Nanobody replacements against a bacterial four helix bundle protein

The starting design is a nanobody that sits against the helices and a loop of its target, a bacterial four helix bundle protein.

Target sequence: MSYEHKDLAQGRWGKLSFLEQMANIGNEVGRALNWRAKQNPVYSQQALERSFELIDLTLDSVKGFARLRELARLREVIADYFLGTNQFGSTERSLRKYFLSFTYAARRNH

Starting binder: EVQLVESGGGVVQPGGSLRLSCVASRISVKKHGMAWYRQTPGNQRDWLATIFSSGRITYADSVKGRFTVSRDNAKNTVYLQMNSLRPEDTALYYCRDLRTDYWGQGTLVTVSS

In silico complex, binder last:
Amino acid sequence: MSYEHKDLAQGRWGKLSFLEQMANIGNEVGRALNWRAKQNPVYSQQALERSFELIDLTLDSVKGFARLRELARLREVIADYFLGTNQFGSTERSLRKYFLSFTYAARRNH
Amino acid sequence: EVQLVESGGGVVQPGGSLRLSCVASRISVKKHGMAWYRQTPGNQRDWLATIFSSGRITYADSVKGRFTVSRDNAKNTVYLQMNSLRPEDTALYYCRDLRTDYWGQGTLVTVSS
Repeated sequence: MSYEHKDLAQGRWGKLSFLEQMANIGNEVGRALNWRAKQNPVYSQQALERSFELIDLTLDSVKGFARLRELARLREVIADYFLGTNQFGSTERSLRKYFLSFTYAARRNH
Repeated sequence: EVQLVESGGGVVQPGGSLRLSCVASRISVKKHGMAWYRQTPGNQRDWLATIFSSGRITYADSVKGRFTVSRDNAKNTVYLQMNSLRPEDTALYYCRDLRTDYWGQGTLVTVSS
């Protein structure tokens, strides 16, 4: 499934399940990782910016402290990896693995 | 070469406010995206906030609601407005050009009674 960033930002985000939202966030983080590995900071930063936008959209819609806490920590971990000093010790593999379960669950529901 | 110059640091009492400036040369703060960091003697630079080229701003949870980033494209300057300062905000504050990965020299903020 291919998602247009503009279409998601224009309000279709709320129609996606939480699993689909998390899978889309993971796609943007994956794009940021791919462009970073290719030494293209412009495209990596664009994907990173989009991932934060999607996280913030999900934060605006979720209920329950557990999901809010998880998303807030996820934003912190992503920022730490790409922008900070990697205090949490993330790797490209660990970030991709975190999102893998959401992508798998979202695909089973289609 | 890229030059980033932070200024506006100083000594303030808890609860006080400061506005830091980061003046850039040889790059566009609009085109490159810019970020603010701080570093304490514990040796790790903590990310505080980013303003992307689009103008979107994202904050670390530790400063959200107290710190505000803005930019003036005509002056090629990014600002960090710091309110409700606490002793744990004492640090050397840096700006960073996200595209070229250059850093400024830092400006010292000391919050003490």

Numbering is sequential along each chain and follows no antibody scheme. In the binder's CDR2 loop, Phe52, Ser54 and Arg56 gather around target Glu49. Its framework residues Tyr37 and Trp47 rest on target Leu83, while CDR3 reaches target Val42 and Gln45. All structures and binding changes here are computed, not measured. Each variant is built on the best design so far, called the parent.

1. Problem: Does R56N+R99W improve binding? Solution: No, predicted binding is far worse. In the parent, Arg56 forms salt bridges with target Glu49 and Glu53, and binder Arg99 lies against target Val42. The variant cannot be placed reliably, and the effects of its replacements cannot be separated.

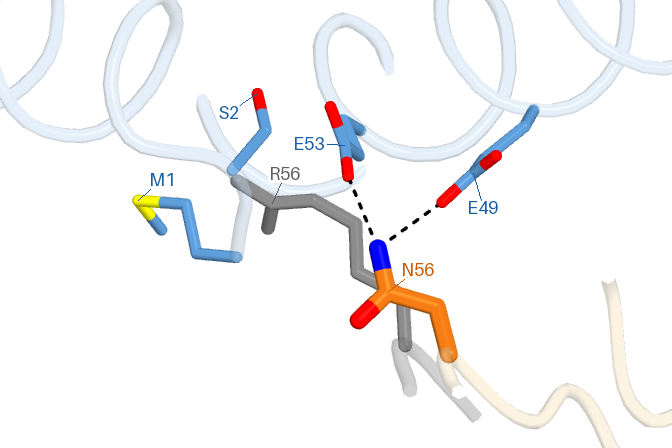
R56N beside target Met1, Ser2, Glu49 and Glu53, with the old side chain gray, the new one orange and target residues blue. Throughout, dashed lines are the polar contacts of just the one model drawn; the text follows the consensus of the predictions, so the two can differ.

2. Problem: How should K30R+I57T rank against the parent? Solution: About level in predicted binding. Neither position holds a steady contact with the target, before or after. Binder Thr58 gains a hydrogen bond to target Arg75 without evident benefit, and the parent stays.

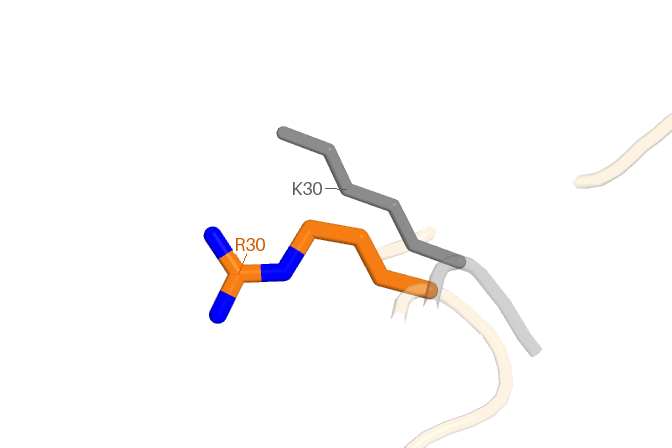
K30R, with no target residue near enough to draw.

3. Problem: What would you expect from R99L? Solution: Expect stronger binding, probably. Binder Arg99 meets target Val42, whereas leucine also covers target Pro41. Removing a long, charged side chain from this nonpolar patch may be what helps, even though binder Arg56 loses its salt bridge to target Glu53. This variant becomes the parent.

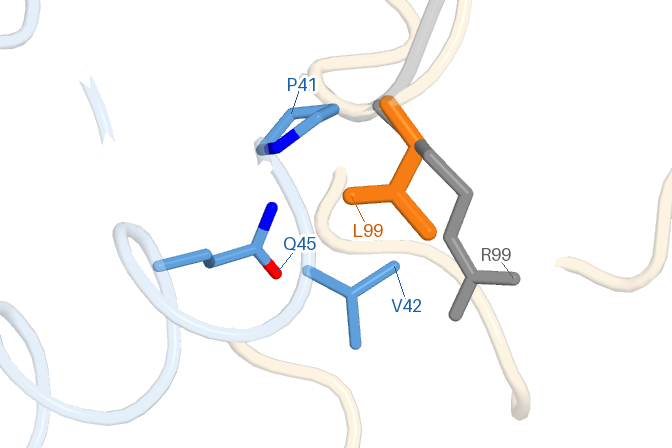
R99L beside target Pro41, Val42 and Gln45.

4. Problem: Does G33Q improve binding? Solution: No, modelled binding is much weaker. Gly33, in the binder's CDR1, only grazes target Gln45, and the variant has no dependable placement. Glycine has no side chain, so there may be too little room here for glutamine.

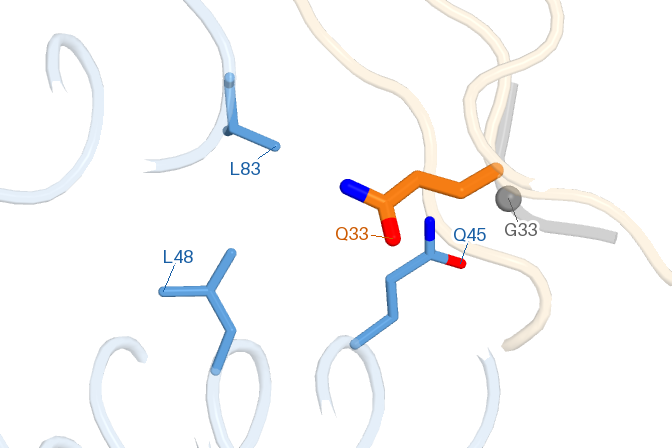
G33Q beside target Gln45, Leu48 and Leu83.

5. Problem: Where should F52Y rank against the parent? Solution: Far below it in predicted binding. Binder Phe52 nestles among target Gln45, Leu48, Glu49 and Phe52. Tyrosine adds only a hydroxyl, yet no reliable complex emerges, suggesting a snug site that accepts polar groups poorly.

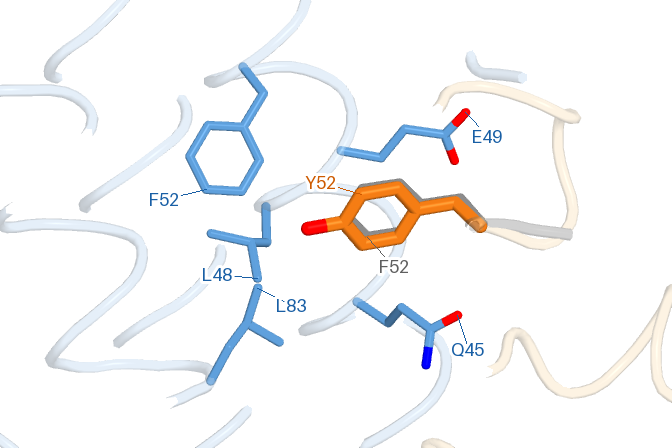
F52Y laid onto the parent's pose, with target Gln45, Leu48, Glu49, Phe52 and Leu83.

6. Problem: What should follow from L98I+L99R? Solution: Expect weaker binding. Binder Ile98 gains a backbone hydrogen bond to target Gln45 but gives up leucine's contact with target Leu83. Binder Arg99 no longer sits firmly on target Pro41 and Val42. Restoring arginine undoes an earlier gain, though isoleucine may share the blame.

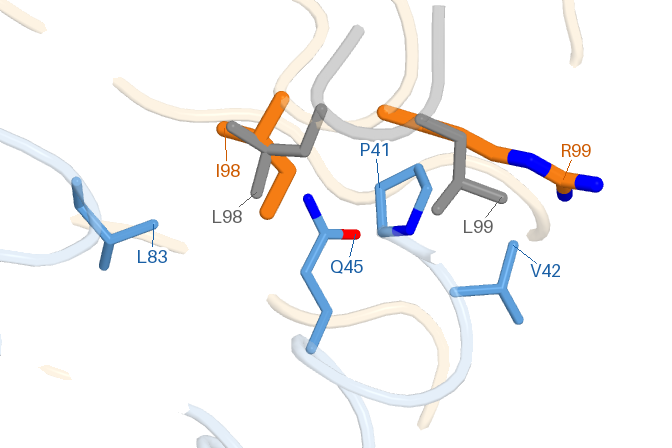
L98I+L99R beside target Pro41, Val42, Gln45 and Leu83.

7. Problem: Does R56I strengthen binding? Solution: No, computed binding falls sharply. In this parent, Arg56 lies along target Glu49 and Glu53 and forms a salt bridge with target Asp56. Isoleucine keeps the packing but loses the bridge. This acidic patch seems to prefer a longer side chain with a polar tip.

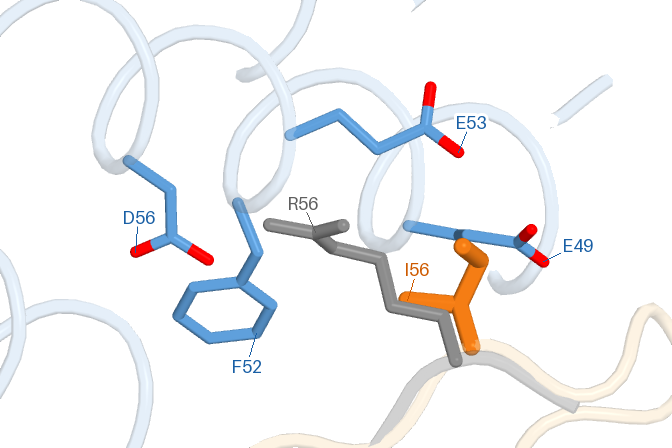
R56I beside target Glu49, Phe52, Glu53 and Asp56.

8. Problem: How should T50V+S54R rank against the parent? Solution: Above it in predicted binding. Binder Val50 settles against target Leu83, which threonine only brushed. Binder Arg54 trades serine's hydrogen bond to target Glu49 for packing along target Gln46 and Glu49, despite the like charge of target Arg50 nearby. Closer packing at either position could explain the gain, and both replacements carry forward.

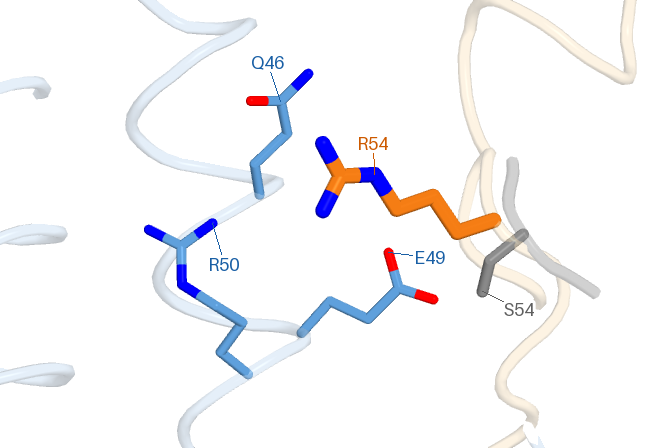
S54R beside target Gln46, Glu49 and Arg50.

9. Problem: What would you expect from F52H? Solution: Expect much weaker binding. The parent's phenyl ring contacts target Gln45, Leu48, Glu49 and Phe52, while the variant's placement is uncertain. Histidine's smaller, more polar ring is probably a poor partner for the nonpolar side chains there.

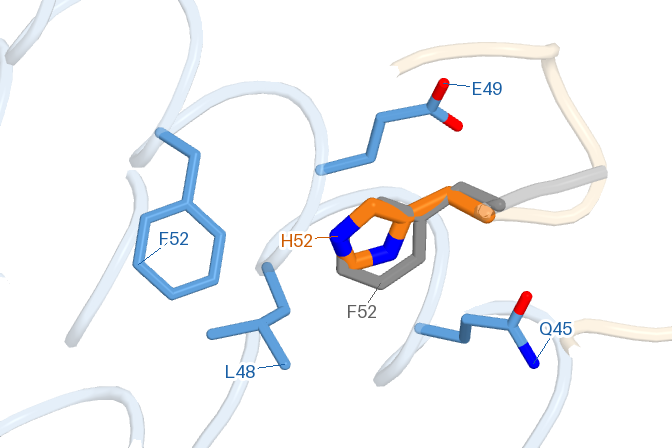
F52H laid onto the parent's pose, with target Gln45, Leu48, Glu49 and Phe52.

10. Problem: Does L99A improve binding? Solution: No, it is predicted to be roughly neutral, and the parent keeps Leu99. Alanine only skims target Pro41 and Val42, where leucine makes firm contact. The earlier benefit of R99L may therefore owe more to removing arginine than to leucine's packing.

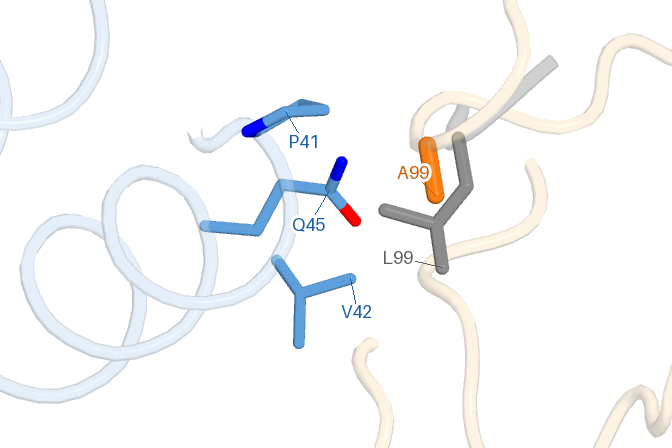
L99A beside target Pro41, Val42 and Gln45.

11. Problem: How should F52Y rank now that the parent carries T50V+S54R? Solution: Again far below in modelled binding. Binder Phe52 has the same target neighbours as before, and tyrosine again leaves the complex unsettled. The nearby replacements apparently do nothing to accommodate the hydroxyl.

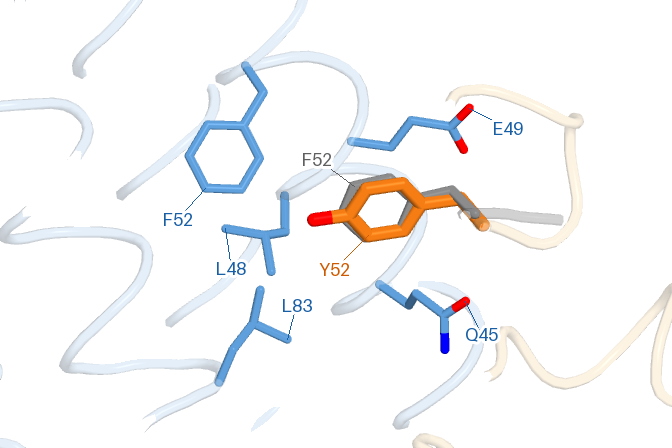
F52Y beside target Gln45, Leu48, Glu49, Phe52 and Leu83.

12. Problem: What should follow from G33L+G55N? Solution: Expect far weaker binding. Binder Leu33 makes fuller contact with target Gln45, while binder Asn55, like the glycine before it, scarcely reaches target Glu49. These contacts do not explain the loss, and either replacement could be responsible.

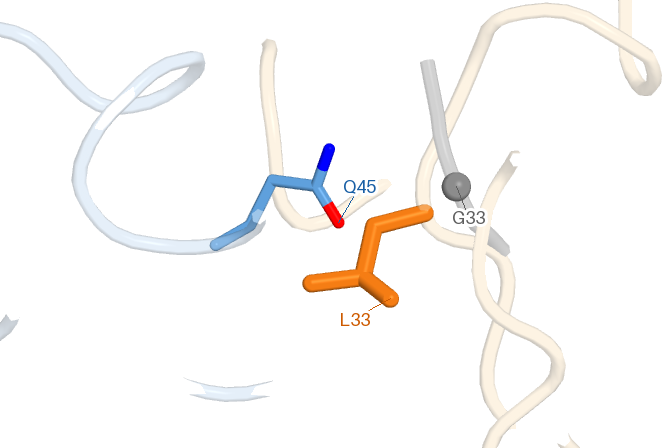
G33L beside target Gln45.

13. Problem: Does R56Y improve binding? Solution: Yes, predicted binding is stronger. Tyrosine keeps arginine's packing against target Glu49, Phe52 and Glu53, and exchanges its salt bridges for packing and a hydrogen bond with target Asp56. Binder Arg54 also gains a salt bridge to target Glu49. Reach and hydrogen bonding seem to matter more than charge at binder position 56. This variant becomes the parent.

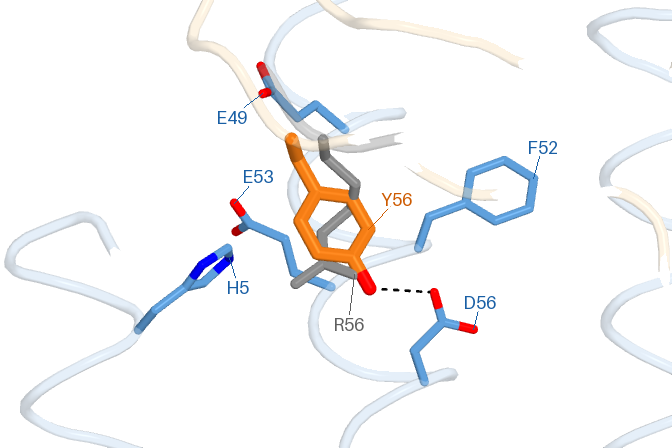
R56Y beside target His5, Glu49, Phe52, Glu53 and Asp56.

14. Problem: Where should F52R rank against the parent? Solution: Far below it in computed binding. The ring that lay against target Leu48 and Phe52 is gone, and no trustworthy arrangement takes its place. Although target Glu49 is close, a flexible, charged side chain appears unable to stand in for that nonpolar packing.

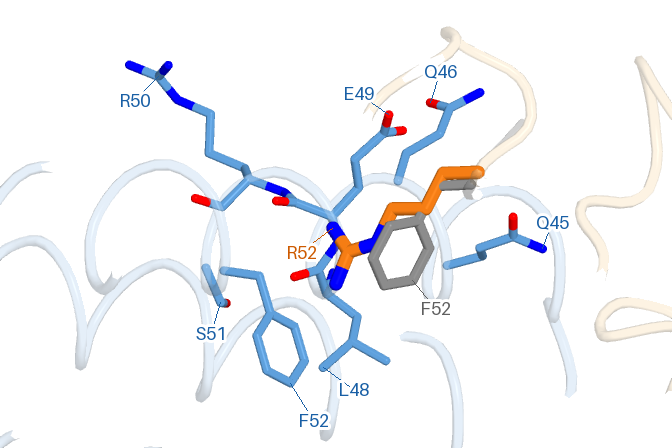
F52R laid onto the parent's pose, with target residues including Gln45, Leu48, Glu49 and Phe52.

15. Problem: What would you expect from R54S+L99R? Solution: Weaker binding is expected. Binder Ser54 hydrogen bonds to target Glu49 but lacks arginine's salt bridge and its hold on target Gln46. Binder Arg99 retains target Val42 while losing target Pro41 and Gln45. Both replacements restore starting residues, and their separate costs are unknown.

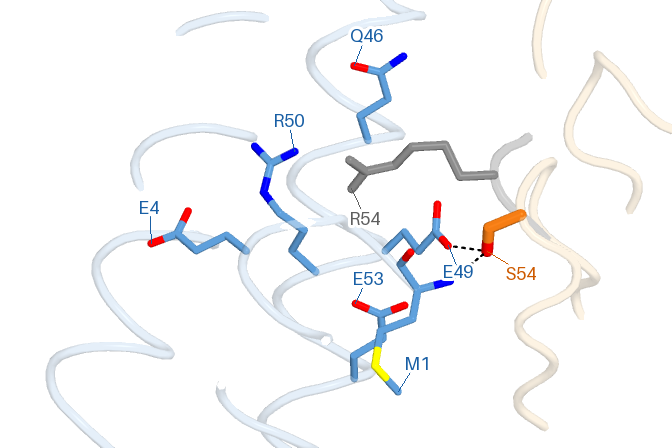
R54S with target residues including Gln46, Glu49, Arg50 and Glu53.

16. Problem: Does R54N strengthen binding? Solution: No, predicted binding is much worse. Binder Arg54 engages target Gln46 and Glu49, whereas the variant cannot be positioned with confidence. Lost arginine contacts are unlikely to be the whole explanation, since designs with serine here still form a defined interface.

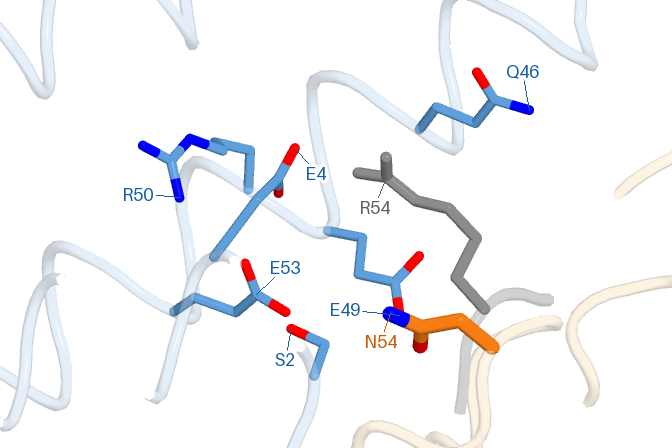
R54N laid onto the parent's pose, with target residues including Gln46, Glu49 and Arg50.

17. Problem: How should T58W rank against the parent? Solution: Below it in modelled binding. Tryptophan preserves threonine's contact with target Phe52 and a hydrogen bond to target Asp56, but leans on target Arg75 instead of hydrogen bonding to it. Binder Arg54 also loses its packing against target Gln46, so the bulky ring may nudge CDR2 out of place.

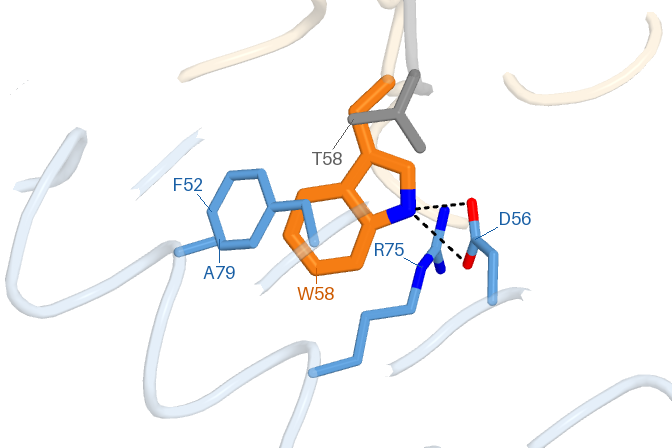
T58W beside target Phe52, Asp56, Arg75 and Ala79.

18. Problem: What should follow from R54Y+Y59R? Solution: Expect a large drop in binding. The parent's Arg54 forms a salt bridge with target Glu49, and the backbone of binder Tyr59 hydrogen bonds to target Arg75. The variant has no reliable placement. Losing the bridge or adding positive charge near target Arg75 could hurt, but neither is isolated.

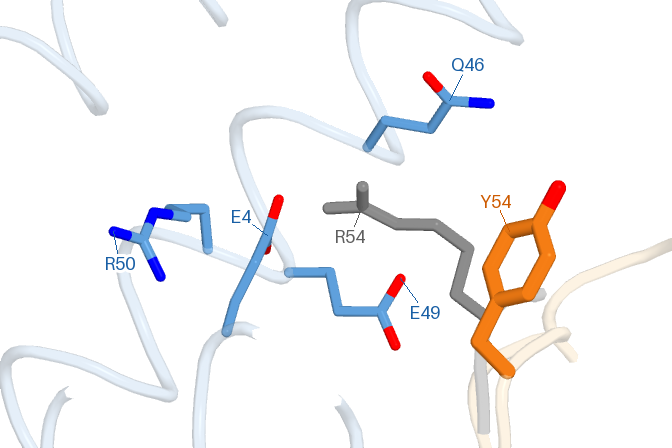
R54Y laid onto the parent's pose, with target Glu4, Gln46, Glu49 and Arg50.

The best design overall is variant 13, which carries T50V+S54R+R56Y+R99L. Its predicted binding is far better than that of the starting design, and its interface is modelled with confidence.

Final binder: EVQLVESGGGVVQPGGSLRLSCVASRISVKKHGMAWYRQTPGNQRDWLAVIFSRGYITYADSVKGRFTVSRDNAKNTVYLQMNSLRPEDTALYYCRDLLTDYWGQGTLVTVSS

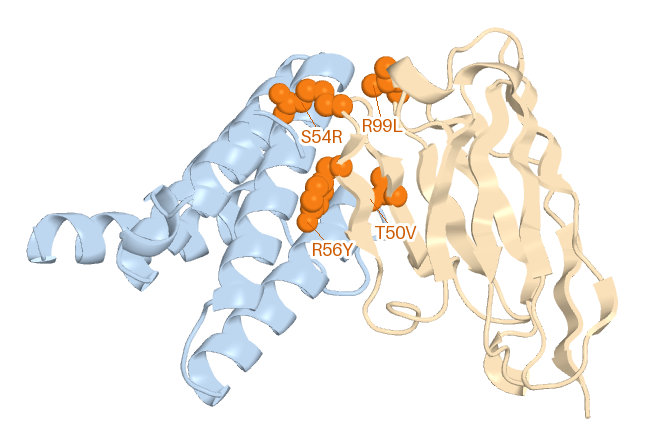
The final complex, with the target pale blue, the binder pale orange and the side chains that differ from the start as orange spheres.

The predictions favor a binder centred on CDR2. They keep phenylalanine at binder position 52, against target Leu48 and Phe52. At binder position 56 they prefer a long side chain that can hydrogen bond to target Asp56, with tyrosine the best tried. Arginine is the favored choice at binder position 54, beside target Gln46 and Glu49, although its gain comes paired with T50V. Compact, polar Thr58 links the binder to target Asp56 and Arg75.

Around this centre, binder Tyr37, Trp47 and Leu98 supply nonpolar contact with target Leu83, though the two aromatic residues are never varied. Near target Pro41 and Val42, binder position 99 does about equally well with leucine or alanine. On the binder, the predictions argue against arginine at 99, polar or charged replacements at 52, asparagine at 54, isoleucine at 56, tryptophan at 58 and large side chains in place of Gly33.